Q: What surface of the flagellar transcriptional regulator FlhC does this 68-residue minibinder cover?
The target: MSEKSLVNEMQQVQLAIELIELNARLQVLESETDLSRGRLIRLYKEVRGMSPPKGMLPFSTDWFTTWLPNIHSSLFYGIYRRLTEEQGCERMEGLVKAYRLYLEQVDLDGEEPVLGLTRAWTLVRFFESGMFELFECTSCHGQFVNHAHTPCHDFVCGICQPPSRAGKTRKRKSAPVDTGREPIKVKA
The starting binder: SKKYLRIMLIFIFILAQGLDSEQQKEFMAIFKELTREYEAEGETEEAEEKKIKKLLDKVYELLAKKNQ

Predicted structure:
């Protein structure tokens, strides 16, 4: 068993703080850091002033292919791919940076985010497991999240061919996504 | 509606993922300039439609250069 360094512990706490600031669920923190559950709960309370939310999030693949979530997920994942595959970001560095860039872009576009940090993390895991791939729309050539191994050589995205119910729904609207707070700055 | 126009902006940035790094810098500069014009025009639906049309035209122009 290797001895943990103070620098490594500081880096683990730093990562946990960044994820908590972005409203990551405890599952993400436990999966991606070396910190114990008890320490993560304490840290979460210190950063956000409350306990981590309880309960399961049903993370089915189908949510990511519904119309609005698909558009947001495809924007986010495109950013993530460029950071990790073209700019050499490590996985978690790429996730945090891509999620912040996604939030900035959606804000600049005057739209509200649909994708929370935990769903973005889940999406990356679905790509890593081979459950998702990017499909190229035959009409616009944009790349969109879709179920892997789908035999869809005439794929057309939801922007080029909106579903008949786009913008027309009787479903209750979801609560706004809590995207966390601006990063805590340490002033000199 | 403004909701659909904002979704078109997200769509444009999905397309922009196909640009190389230098083209993305050019596109972002144009996006910022057109956003300032949109704000100066009072952020109306008409101004947003104008911004979106110009951005869509530009992203397709840049993508066409990549395929040469």

A: It covers a helical face, including Ile71, Leu75 and Arg82, along with Gln105 and the strand and loops bearing Cys140, Phe144 and Ile159. The binder mainly uses its first helix. All structures and outcomes here are model predictions, and experiments might show otherwise.

Q: The first step is I14N. What does that swap replace?

A: The binder's Ile14 rests against the target's Ile71, Ser74, Leu75 and Phe144. The variant ranks far lower than the parent sequence, the best design so far, and has no reliable placement. A polar amide probably suits this greasy pocket poorly.

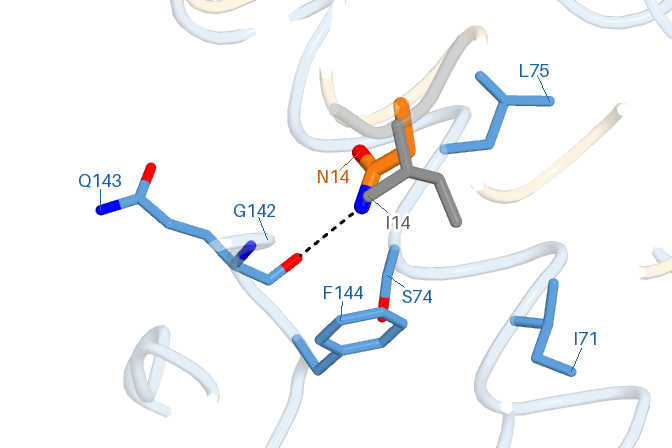
I14N near Ile71, Leu75 and Phe144, with the old side chain gray, the new one orange and target residues blue. Here and below, any dashes link polar atoms that lie close in one sampled model; the discussion ignores those that don't recur across predictions.

Q: What about R6L+L15F+L19I?

A: Binder Arg6 hydrogen-bonds to the target's Gly110 backbone and touches Glu111, Leu15 meets Cys140, and Leu19's backbone bonds to Arg82. The trio underperforms badly in silico. No trustworthy binding arrangement emerges, and no single swap can be blamed.

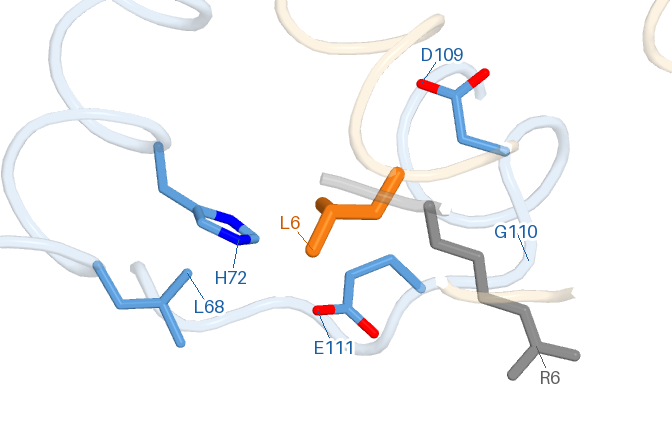
R6L overlaid on the earlier pose, near Asp109, Gly110 and Glu111.

Q: And F11H?

A: Phe11 lies against the target's Cys140, Phe144 and Ile159. Histidine is superior by the score and enters the parent sequence. It keeps Cys140 and Ile159 but leaves Phe144, while the binder shifts and its Ile10 reaches target Val106. A smaller, more polar ring may let the helix settle better.

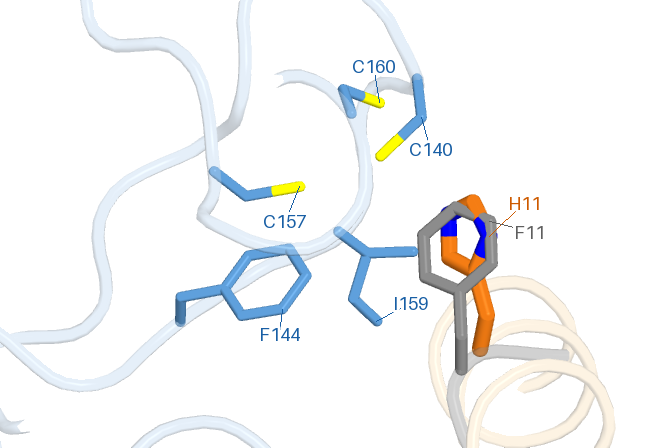
F11H beside Cys140, Phe144 and Ile159.

Q: How does L9Q+E39K fare?

A: Leu9 only grazes the target's Gln105 and Asp107, and Glu39 has no lasting contact. The pair is expected to enhance affinity, and both are kept. Gln9 hydrogen-bonds to Gln105's backbone, binder Arg6 pairs with Asp109, and binder Phe31 reaches Glu104 and Gln105. An amide plausibly suits this polar rim, though Lys39, still out of contact, may contribute.

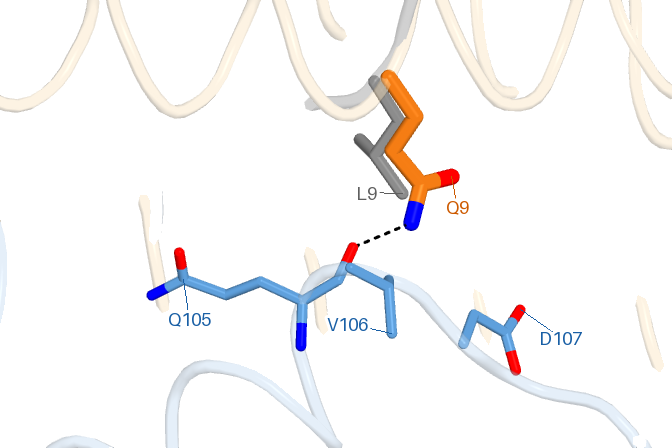
L9Q beside Gln105, Val106 and Asp107.

Q: What does S21P do?

A: Ser21, in the binder's second helix, has no stable hold on the target. The variant ranks about level, so the parent sequence stays. Proline makes no contact either, and the loss of salt bridges to target Asp107 and Asp109 brings no evident cost.

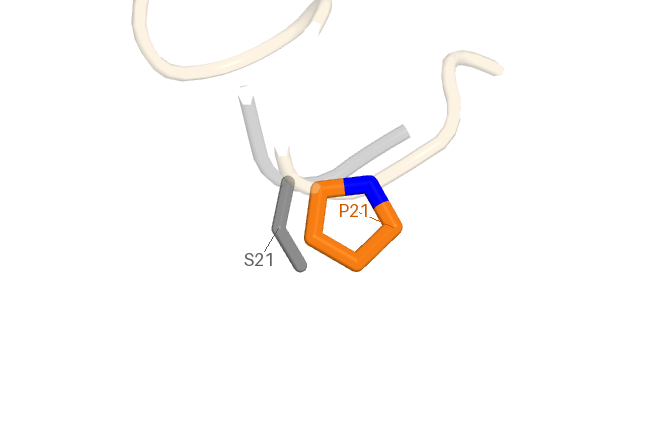
S21P, with no target residue near enough to draw.

Q: What happens with Q17S?

A: Gln17 hydrogen-bonds to the target's Leu75 backbone and leans on Gly78. The swap is expected to reduce affinity sharply. Ser17 offers only a bond from its own backbone to Arg82, its side chain probably being too short to replace the amide.

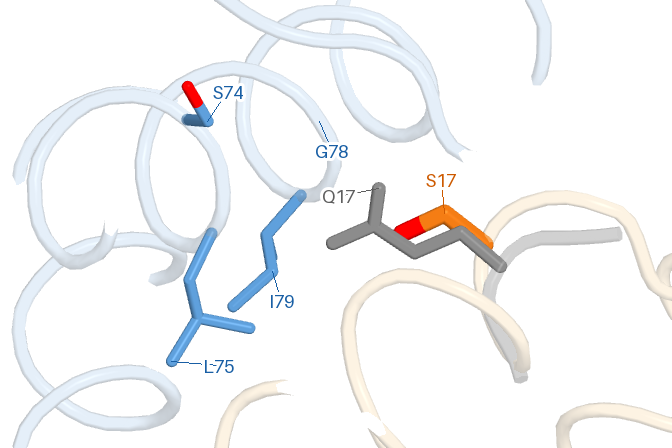
Q17S near Leu75, Gly78 and Ile79.

Q: And Q17L+S21P+Q24Y?

A: Besides Gln17 and the contact-free Ser21, this replaces Gln24, which touches and hydrogen-bonds to target Arg82. The result is far inferior by the score. The binder sits differently: Leu17 loses its hold, Pro21 brushes Arg82, and Tyr24 touches it without the bond. Losing Gln17 is a plausible but unisolated cause.

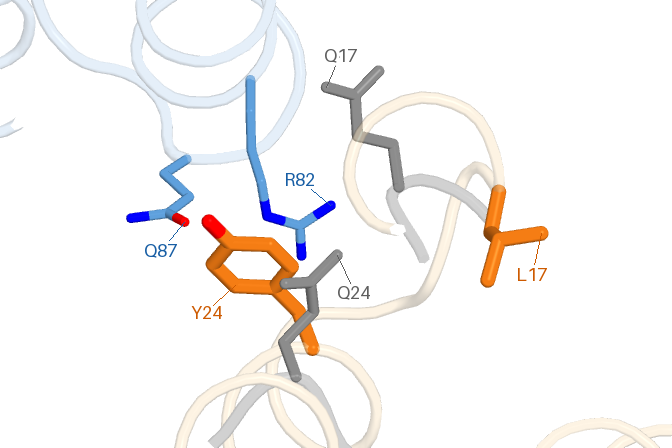
Q17L and Q24Y near Arg82 and Gln87, with the old binder overlaid on the new pose.

Q: What about Q17M?

A: This again removes the amide bonded to Leu75's backbone, and the design ranks much lower. In a shifted pose, Met17 touches the target's Gly78 and Ile79 and bonds to Arg82 through its backbone. Length alone seems insufficient, suggesting that glutamine's hydrogen bonding matters.

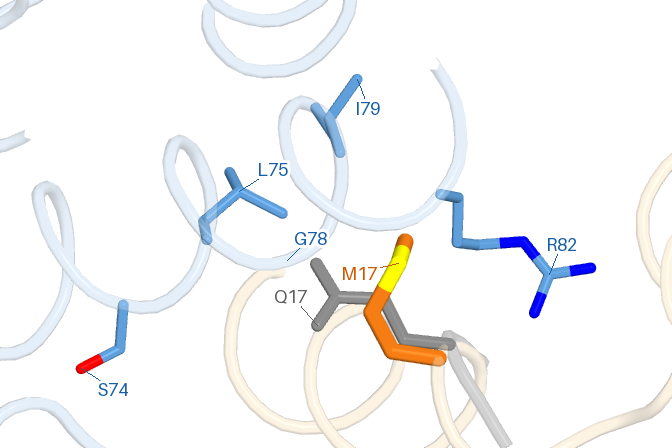
Q17M near Gly78, Ile79 and Arg82.

Q: How about Q24Y+K32N+K53E?

A: Gln24 bonds to target Arg82, Lys32 skims Glu104, and Lys53 has no regular partner. In silico, the combination underperforms by a wide margin. The binder adopts another pose, with Tyr24 against Arg82, Asn32 grazing Gln105 and Glu53 still free. These contacts do not explain so large a drop.

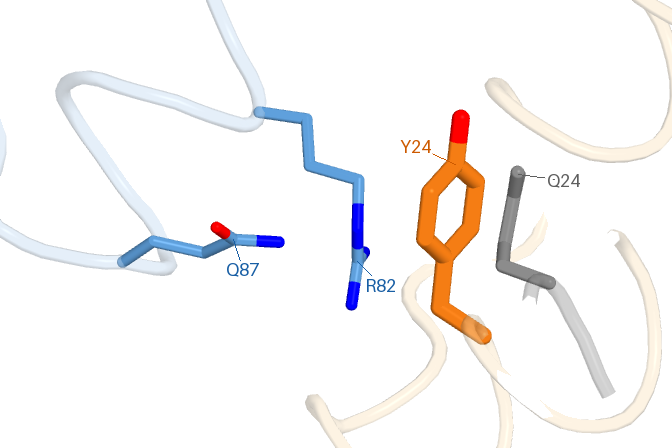
Q24Y near Arg82 and Gln87.

Q: What comes of I14L?

A: Ile14 now touches the target's Leu75, Gly142 and Phe144. Expected affinity is essentially unchanged, and isoleucine stays. Leu14 meets Ser74, Leu75 and Phe144, so the pocket apparently accepts either shape of a similarly sized hydrocarbon.

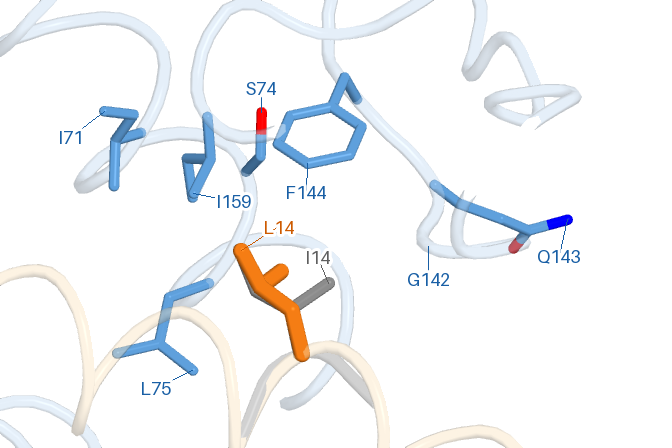
I14L among Ser74, Leu75 and Phe144.

Q: And K3Y+I10E+F31L?

A: Lys3 has no persistent contact by now, Ile10 nestles among the target's Ile71, His72, Leu75 and Val106, and Phe31 touches Glu104 and Gln105. A large reduction in affinity is expected, and the binder's position becomes uncertain. Burying Glu10's charge is a likely culprit, although the other swaps may share responsibility.

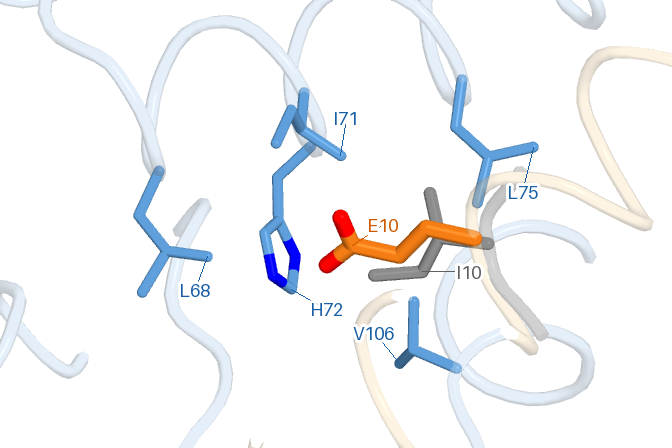
I10E overlaid on the earlier pose, near Ile71, His72, Leu75 and Val106.

Q: What does I10L give?

A: It replaces the same isoleucine in that largely nonpolar hollow. The two designs are comparable by the score, so the parent sequence stands. Leu10 retains only target Ile71 and His72, while binder Ile7 picks up Ile71. Hydrophobic character may count for more here than exact shape.

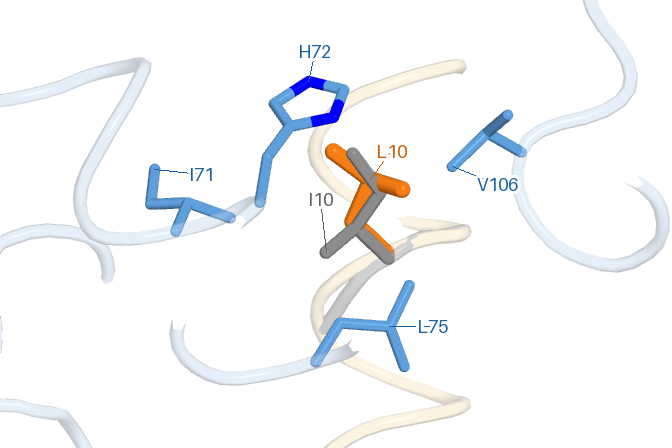
I10L near Ile71, His72, Leu75 and Val106.

Q: What about I7G+Q17A+Q24D?

A: Ile7 touches the target's Ile159, while Gln17 and Gln24 bond to Leu75's backbone and Arg82, respectively. This variant ranks far below the parent sequence and lacks a dependable pose. Shortening all three probably strips away packing and hydrogen bonds, and glycine may also weaken the helix.

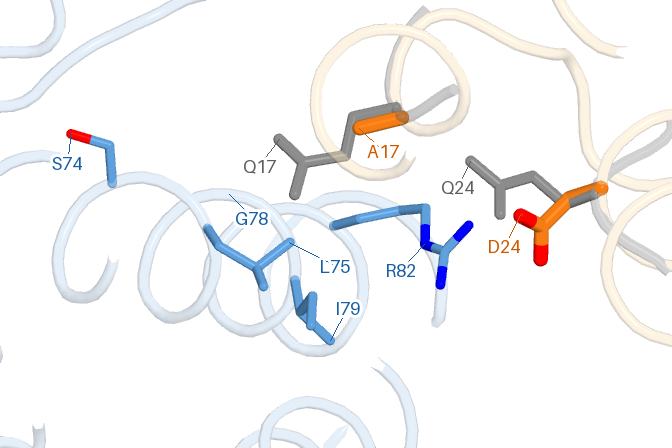
Q17A and Q24D overlaid on the earlier pose, near Leu75, Gly78 and Arg82.

Q: How does F13L+G18T+Q24Y compare?

A: Phe13 rests on target Gln105, Gly18 has no consistent contact, and Gln24 bonds to Arg82. The set outperforms the parent sequence in silico, and all three are carried forward. Leu13 keeps Gln105, Thr18 brushes Arg82, His141 and Gln143, and Tyr24 lies against Arg82, which gains a hydrogen bond from binder Gln17. Better enclosure of that arginine may help, but Q24Y also appears in two much poorer variants, and no swap earns individual credit.

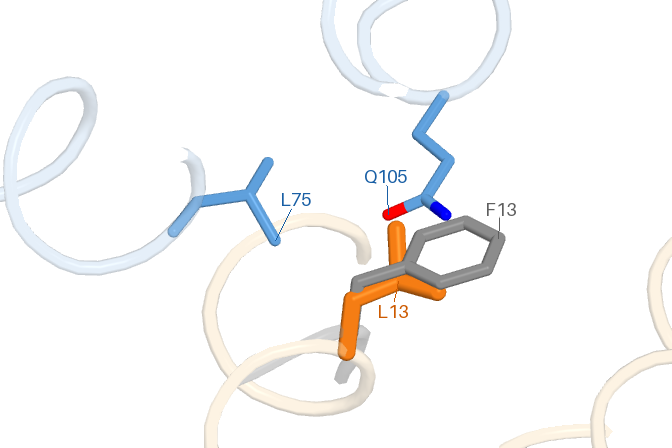
F13L near Leu75 and Gln105.

Q: And R6Y+I7M+I14T?

A: Arg6 now just skirts the target's Asp107 and Asp109, Ile7 touches Trp67 and Ile159, and Ile14 contacts Ser74, Leu75, Gly142 and Phe144. The variant ranks lower and is dropped. Tyr6 bonds to His72 and touches Val106 and Leu108, and Met7 moves to Leu68 and Ile71. However, Thr14 keeps only Phe144, and binder Ile10 loses Ile71 and Leu75. Thinner central packing may outweigh the gains.

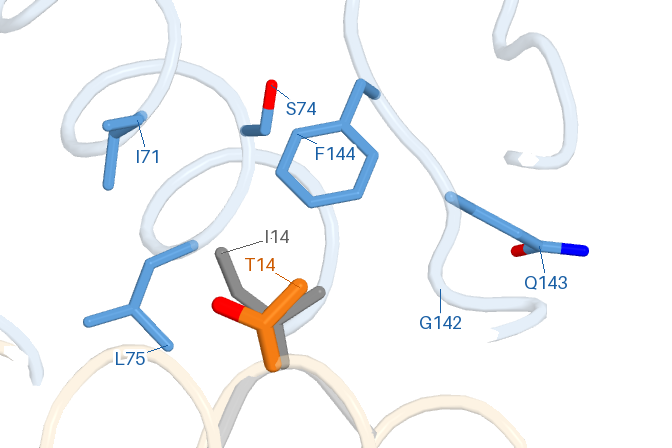
I14T near Ser74, Leu75, Gly142 and Phe144.

Q: Which design is best overall?

A: The one carrying L9Q+F11H+F13L+G18T+Q24Y+E39K. It ranks far higher than the start, and its interface is predicted with confidence.
Its sequence: SKKYLRIMQIHILILAQTLDSEQYKEFMAIFKELTREYKAEGETEEAEEKKIKKLLDKVYELLAKKNQ

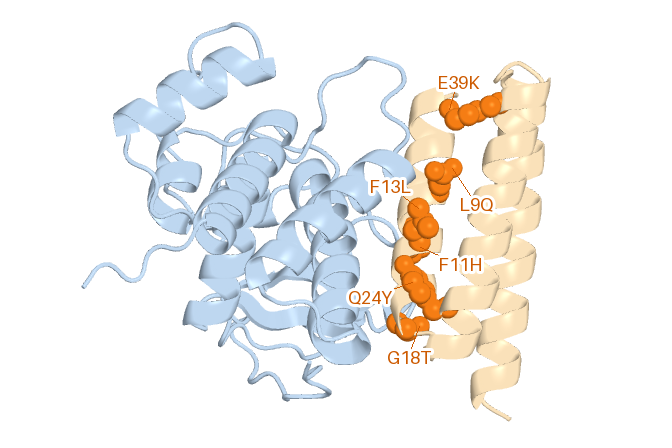
The final complex, with the target pale blue, the binder pale orange and side chains changed from the start as orange spheres.

Q: So what does this target want from a binder?

A: The predictions favor isoleucine or leucine at binder positions 10 and 14, filling the nonpolar surface around the target's Ile71, Leu75 and Phe144. They prefer histidine to phenylalanine at 11, beside Cys140 and Ile159, and glutamine at 17, which in the best design touches Gly78 and Ile79 and bonds to Arg82.

Around that core, binder Ile7 covers Trp67 and Ile159, Leu15 meets Cys140, Gln9 and Leu13 engage Gln105, and Tyr24 lies on Arg82. Support for these is weaker, since they change only alongside other swaps.

The predictions argue against polar side chains at 14, probably against a charge at 10, and against replacing Gln17 with either a short or a greasy residue. Extra contacts at the rim seem unlikely to make up for a loosened core.